Mutating a minibinder against a Dongia PAS domain-containing protein

The target is a PAS domain-containing protein from Dongia, and the sequence used here may be a single domain of it.

Target sequence: MEILLDIPLDQVQSPLIKQFHAYWESKKHGRAMPSWQDIDPGELRLLLPNMLVVGIEHDPFRVFYRLIGTRVVQFRNELTGRYLDEITEFPEAVRQDLAKEYQLVCSRRTPTFSKDFLSTKYGNTVTFFGSIFPLSSDGDTVDRCIAVEDYEGQNPEDIAPTETKRGYGRKTQGSP

Starting design, a 70-residue minibinder: DLLRALESDPDFPENLRAVVLEIAAQSPEAARRYARVNGERDPDEEIEDDEEIARRLRKAVKREFGYDDQ

Predicted starting complex, target first:
């Protein structure tokens, strides 16, 4: 199954994402988007494990991973300190799809939501919800995004090894 | 040890403590990568001391969130 992109918020079955959406809206203060300076990590303690913070560059467009929460790391590769376009262990199609998702958020200046499907070692699929929220220091140009990914009670060890080509799943524990 | 070093600074803003603990929980290598990415120092410098990693991580996080290091 492929990711469902840009779904309506009312189709997002995630209390975490809805909580951050309300928080993000509360920080707009009449602007189109909050700035990074409006974000108080003390108010987000319970969300931090599920968050990613990325920097956005323009001309050319690039996504830079600045912070990745521990819950996200459990499900994904370690990406902190890397540009998306340089993560060559992801297939190019995956890098392009991720970049397009961020480009949509940056051009629209409103959040996007997603529903993804991952194969397990047991032959079934599980779902999780994703979201990307734009931030701007000048009120116009997006210069950061906060992503929130809700894996619910899923166990990262149950994710099928083949999902690593999609940017999920870690190398086996104890690998030298 | 890194977690202890990060928790032992009474002057560090409490609202940023969750951020530093989240980064450090990944690994000391993740903390070094974050400090290098957001710091002013040599990105290739090896850091072996948990207290120094903690100091640089706290400084990098304060800078990221707009706190000046006075």
């Amino acid at each position: 199954m492929e990711i469902l992109l840009d779904i309506p918020l009312d189709q997002v079955q995630s209390p975490l994402i809805k909580q951050f959406h309300a928080y993000w809206e509360s920080k707009k203060h009449g602007r189109a988007m909050p700035s990074w300076q409006d974000i108080d990590p003390g108010e987000l303690r319970l969300l931090l494990p599920n968050m990613l913070v990325v920097g956005i560059e323009h001309d050319p467009f690039r996504v830079f991973y600045r912070l990745i929460g521990t819950r996200v790391v459990q499900f994904r590769n370690e990406l902190t300190g890397r540009y998306l376009d340089e993560i060559t262990e992801f297939p190019e199609a995956v890098r392009q799809d991720l970049a397009k998702e961020y480009q949509l958020v940056c051009s629209r200046r409103t959040p996007t939501f997603s529903k993804d499907f991952l194969s397990t070692k047991y032959g079934n699929t599980v779902t999780f919800f994703g979201s990307i929220f734009p931030l701007s220091s000048d009120g116009d140009t997006v210069d950061r995004c906060i992503a929130v990914e809700d894996y619910e009670g899923q166990n990262p060890e149950d994710i099928a090894p083949t999902e690593t080509k999609r940017g999920y799943g870690r190398k086996t524990q104890g690998s030298p | 040890d890194l977690l202890r070093a990060l928790e032992s600074d009474p002057d560090f803003p409490e609202n940023l403590r969750a951020v530093v603990l989240e980064i450090a929980a990944q690994s000391p290598e993740a903390a070094r990568r974050y400090a290098r990415v957001n710091g002013e120092r040599d990105p290739d410098e090896e850091i072996e001391d948990d207290e120094e990693i903690a100091r640089r991580l706290r400084k990098a996080v304060k800078r990221e969130f707009g706190y000046d290091d006075q």

The site on the target spans helices, strands and loops. It combines nonpolar residues (W36, P41, L48, P49, F64, L67, I68, V73) with polar T70 and charged D40, R45, R66, R71, E78 and R144. The binder meets it with helices 2, 3 and 4. All structures here are predictions, and every binding outcome is computed from them rather than measured. Mutations are always in the binder, and each trial is made on the running best and compared with it.

Trial 1. P43E replaces a loop proline that has no steady contact with the target. The modelled interaction gets stronger, and P43E is carried forward. The glutamate makes no lasting contact either, so the contacts do not explain the gain.

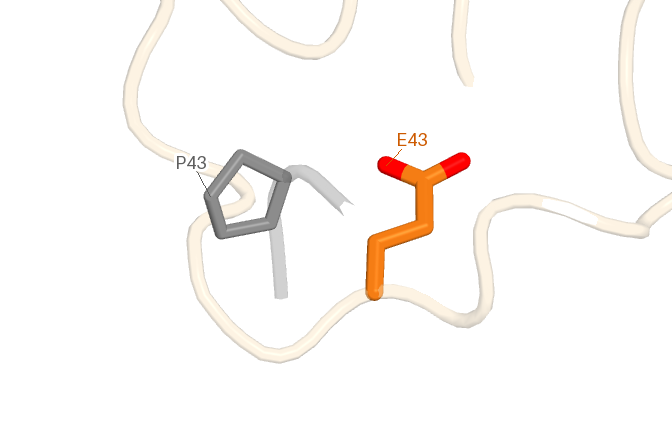
Close-up of P43E with the old binder laid onto the new pose, the old side chain gray and the new one orange; target residues, blue in close-ups, are too distant to be drawn here. In every panel, a dashed line is a polar contact in that particular model; a bond that most other predictions lack is treated as absent in the text.

Trial 2. Q26N/R41L/R58M shortens a helix 2 glutamine that hydrogen-bonds to the backbone of target I68 and rests against target V73. It also replaces two arginines, in a loop and in helix 4, that have no regular target partner. The predicted effect is strongly positive, and all three mutations join the running best. Binder N26 keeps the glutamine's contacts and adds packing against target T70, while binder V37 now reaches target R66. Binder L41 and M58 stay out of steady contact. The shorter amide may let the helix sit more snugly, but no mutation is isolated, so none can take the credit.

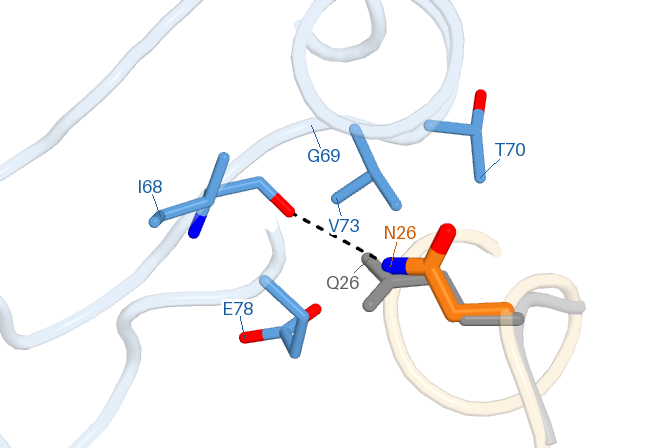
Q26N with target I68, G69, T70, V73 and E78.

Trial 3. In V19Y/E64I, the helix 2 valine being replaced lies against target P41 and L48. The helix 4 glutamate forms salt bridges with target R66 and R144, and meets target W36 through packing and a backbone hydrogen bond. The modelled interaction gets much weaker, and the pair is dropped. The binder can no longer be placed reliably. Tyrosine may be too large for the valine's space, and isoleucine cannot pair with arginines; either could be responsible.

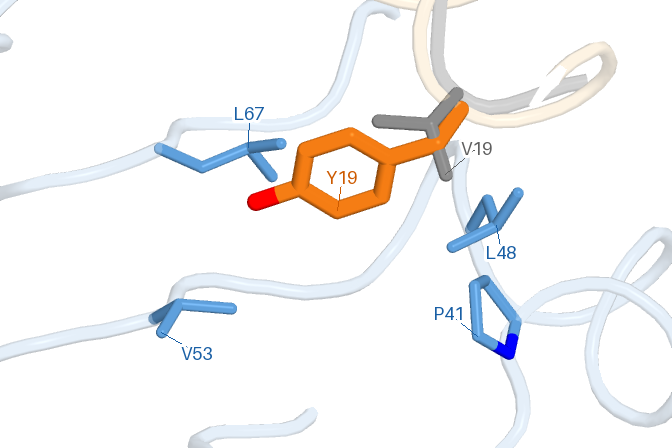
V19Y with target P41, L48, V53 and L67.

Trial 4. E22R reverses the charge of a helix 2 glutamate that lies along target L48, P49, G69 and T70 and hydrogen-bonds to both the backbone and side chain of T70. This is predicted to be severely damaging, so the running best stands. The arginine retains only the contact with target P49. A carboxylate can accept hydrogen bonds from a backbone NH and a hydroxyl, whereas arginine's side chain is a donor, which probably accounts for much of the loss.

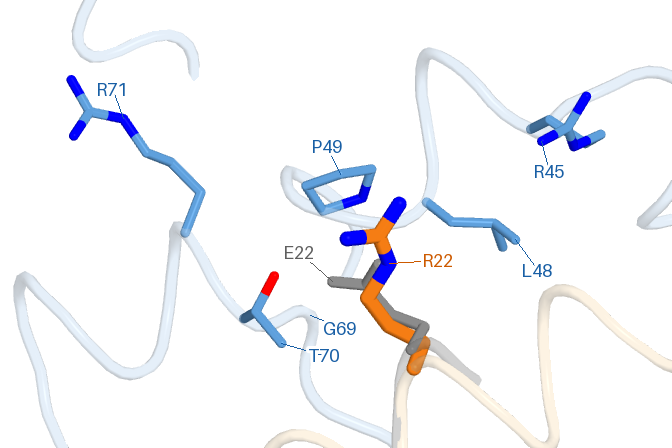
E22R with target R45, L48, P49, G69, T70 and R71.

Trial 5. N15D/E22D/E64W alters the helix 2 asparagine that hydrogen-bonds to target D40 and, backbone to backbone, to target G42. It also changes the glutamates that hold target T70 and target R66 and R144. The predicted effect is strongly negative, and the set is discarded. No dependable bound arrangement emerges. Plausible causes include a negative charge beside target D40, a shorter reach at binder position 22 and the removal of the salt bridges.

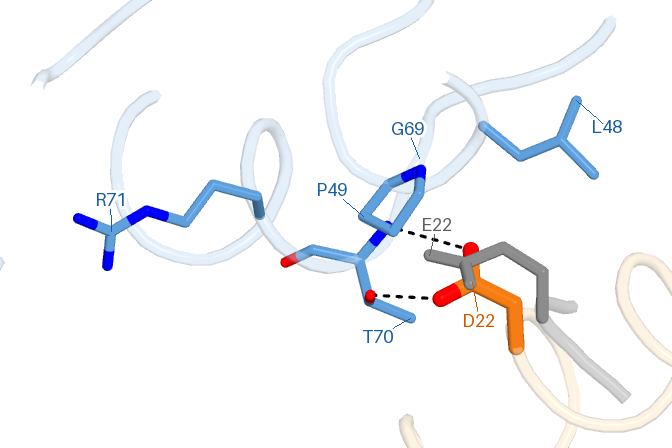
E22D with target L48, P49, G69, T70 and R71.

Trial 6. Y34E/F65Y changes two aromatic residues: the helix 3 tyrosine leans on target R66 and L67, and the helix 4 phenylalanine on target W36 and P41. The modelled interaction becomes far weaker, and neither mutation is kept. The binder's placement is too uncertain to assign contacts. Glutamate might be expected to suit a nearby arginine, but it gives up the ring's broad surface, and the added hydroxyl at binder position 65 may fit poorly in a nonpolar patch.

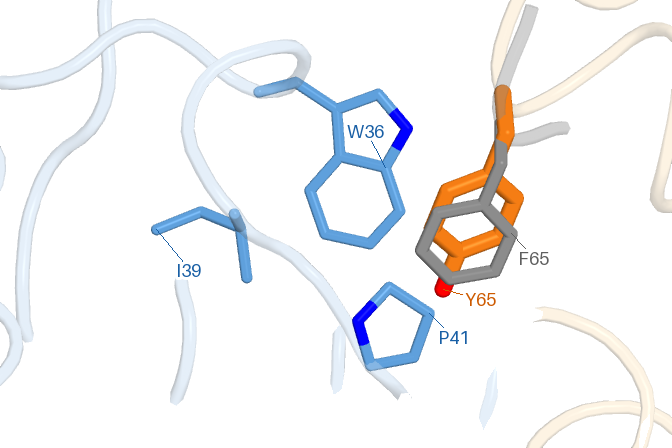
F65Y with target W36, I39 and P41.

Trial 7. A18R/E22D/Y34W enlarges a helix 2 alanine that touches target R45, shortens the glutamate bonded to target T70, and widens the ring lying on target R66 and L67. The combination is predicted to be highly damaging and is set aside. The prediction settles on no trustworthy complex. Repulsion from target R45, crowding by tryptophan or the shorter acid could each contribute.

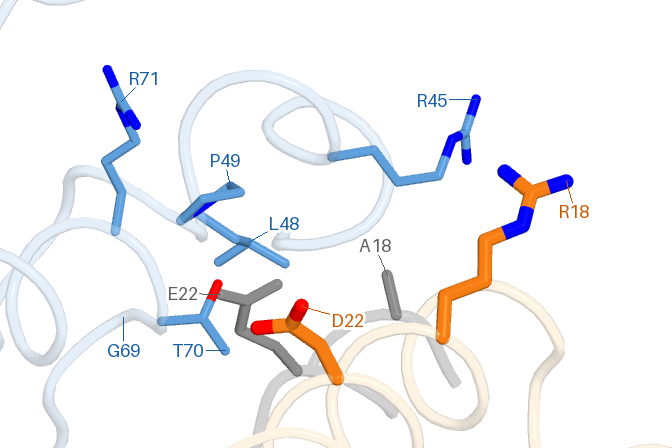
E22D and A18R, with the variant laid onto the earlier design's pose, beside target R45, L48, P49, G69, T70 and R71.

Trial 8. E22P puts proline in place of the glutamate that spans target L48, P49, G69 and T70. The modelled interaction gets weaker, and the glutamate stays. Proline only grazes target T70, without the hydrogen bonds. Binder V19, V20 and I23 gain contacts with target R45, P41 and L48, respectively, but binder N15 loses its backbone bond to target G42 and binder N26 leaves target V73. This suggests that helix 2 shifts, with the new packing failing to repay the loss.

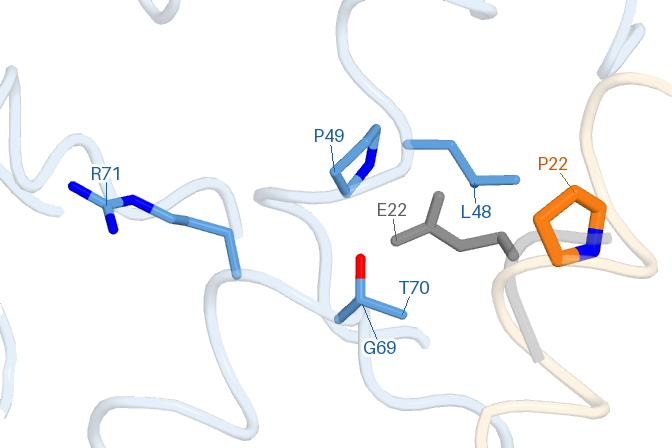
E22P with target L48, P49, G69, T70 and R71.

Trial 9. V19M/F65H changes two residues that share target P41, the valine also touching target L48 and the phenylalanine target W36. The predicted effect is negative, leaving the running best unchanged. Methionine contacts target P41 and L67, and histidine keeps the phenylalanine's partners. Binder E64 adds packing against target R144, while binder E22 parts from target G69 and binder Y34 from target R66. A longer chain may nudge the helices, or a more polar ring may serve less well on the same surface.

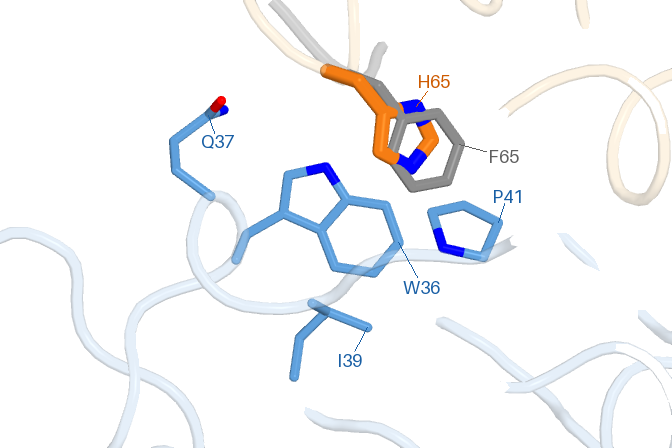
F65H with target W36, Q37, I39 and P41.

Trial 10. N26Q/R32I/V37R restores glutamine where asparagine meets target I68, T70 and V73. In helix 3, it replaces an arginine without a steady partner and a valine seated on target F64 and R66. A much weaker modelled interaction results, and the set is not retained. Binder Q26 loses the packing against target T70, binder R37 keeps only target F64, and binder I32 makes no steady contact. The result fits a preference for asparagine, though a new positive charge near target R66 could matter as much.

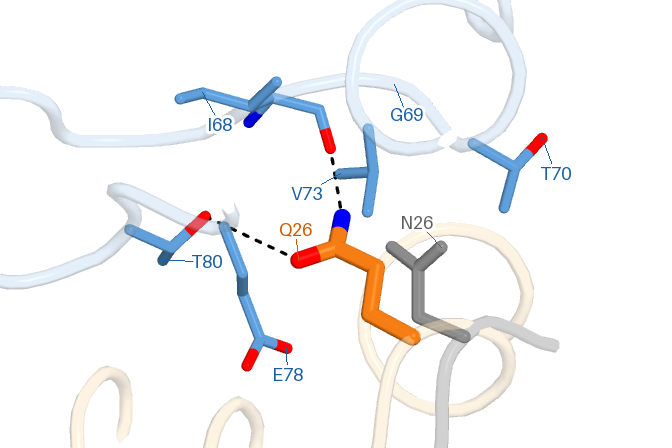
N26Q with target I68, G69, T70, V73, E78 and T80.

Trial 11. E22R/A30K/F65L replaces the glutamate bonded to target T70, a helix 3 alanine that brushes target E78, and the phenylalanine on target W36 and P41. The predicted effect is large and negative, so none is carried forward. The binding geometry is unresolved. E22R was very damaging alone and may be sufficient here, which leaves the other two mutations hard to judge.

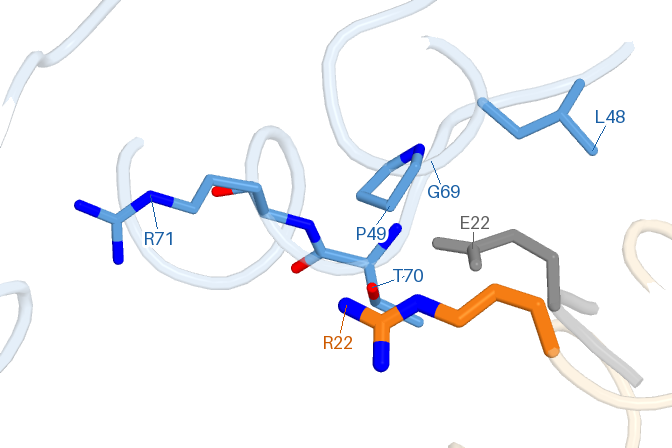
E22R, with the variant laid onto the earlier design's pose, beside target L48, P49, G69, T70 and R71.

Trial 12. L6I/V20A changes nonpolar residues in helices 1 and 2, neither in steady contact with the target. The pair is predicted to be advantageous and enters the running best. The new side chains also lack steady target partners. An adjustment of the binder's own packing is possible, but the contacts offer no explanation.

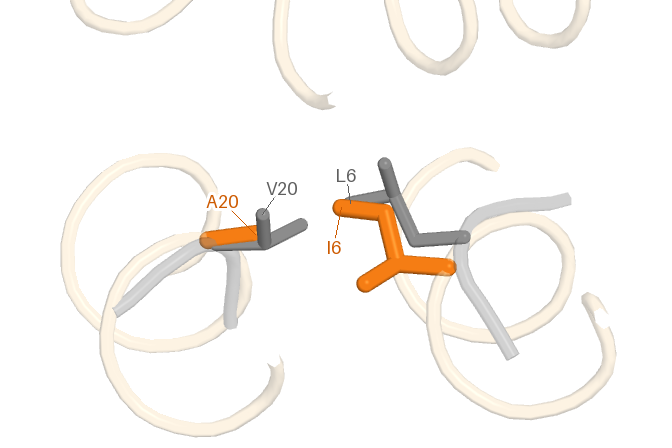
L6I and V20A, with no target residue near enough to be drawn.

Trial 13. E14Q/E64L/F65Y neutralizes a helix 2 glutamate that skims target R45 and the glutamate paired with target R66 and R144. It also adds a hydroxyl to the ring on target W36 and P41. The modelled interaction weakens sharply, and the running best stands. No reliable placement is found. As with isoleucine and tryptophan at binder position 64, leucine cannot form the salt bridges, a likely cost that is not separated from the accompanying mutations.

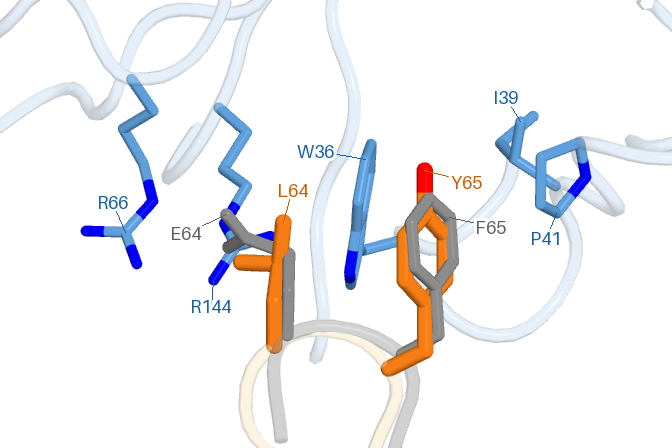
E64L and F65Y with target W36, I39, P41, R66 and R144.

Trial 14. N15D/R33K/F65V changes the asparagine bonded to target D40 and G42, a helix 3 arginine in light contact with target E78 and T80, and the phenylalanine on target W36 and P41. The set is predicted to be very damaging and is dropped. Binder D15 sits near the like charge of target D40, without the earlier hydrogen bonds. The lysine keeps the arginine's faint contacts, and the valine scarcely reaches target W36 and Q37. Binder L16, V19 and V37 lose target P41, L48 and R66, respectively. Repulsion and the missing ring may together loosen the interface.

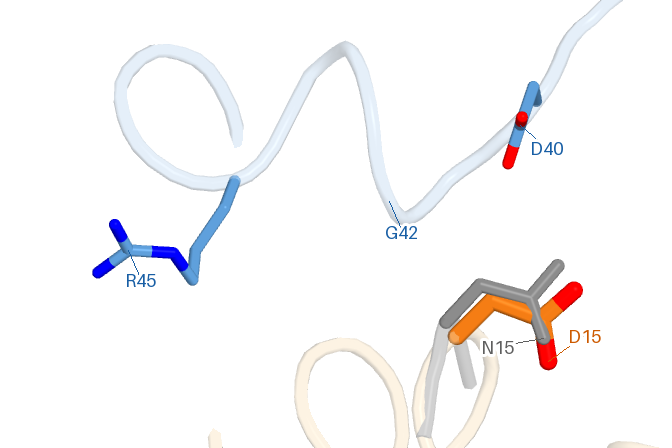
N15D with target D40, G42 and R45.

Trial 15. N15T/E22D/I23M changes three helix 2 residues: the asparagine at target D40 and G42, the glutamate at target T70, and an isoleucine against target L67. The predicted effect is strongly negative, and the mutations are not kept. Threonine only brushes target P41 and G42, while methionine still meets target L67. Aspartate preserves the hydrogen bonds to target T70 but loses target L48, P49 and G69. Glutamate's length may therefore matter along with its charge, although the bonds lost at binder position 15 could also explain the result.

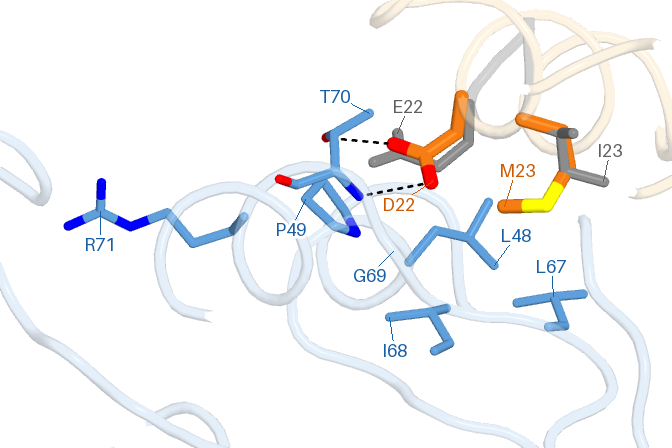
E22D and I23M with target L48, P49, L67, I68, G69, T70 and R71.

The overall best is the design from trial 12, carrying L6I/V20A/Q26N/R41L/P43E/R58M. Its modelled interaction is far stronger than that of the start, and its interface is predicted with confidence.

Final sequence: DLLRAIESDPDFPENLRAVALEIAANSPEAARRYARVNGELDEDEEIEDDEEIARRLMKAVKREFGYDDQ

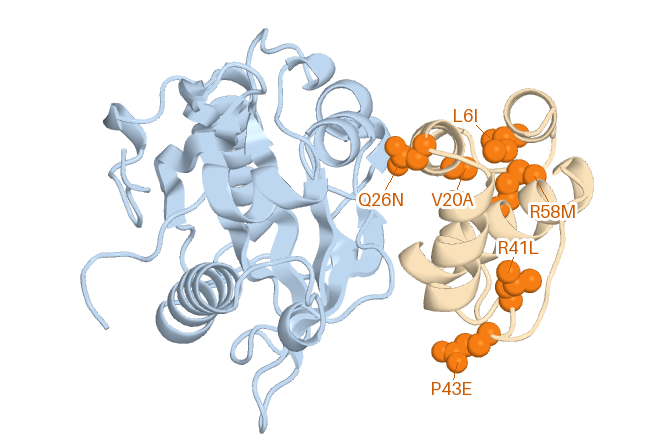
The whole final complex, with the target pale blue, the binder pale orange and the side chains that differ from the start as orange spheres.

On binder helix 2, the predictions favor glutamate at position 22, which accepts hydrogen bonds from target T70 and is long enough to lie along target L48, P49 and G69. This is the best-supported preference, since arginine and proline each weaken the modelled interaction alone. The other interface preferences are inferred from combined mutations. They point to a neutral asparagine at binder position 15 beside target D40, an asparagine at 26 for the backbone of target I68, and compact nonpolar residues at 18 and 19.

On binder helices 3 and 4, the predictions favor Y34 and V37 against target R66 and its nonpolar neighbors, E64 to pair with target R66 and R144, and the nonpolar ring of F65 on target W36 and P41. They disfavor placing like charges near target D40, R45 or R66, shortening binder E22, and adding bulk or polarity at the nonpolar contacts. The predicted gains come with the main contacts preserved and with changes that, apart from Q26N, lie outside the steady interface.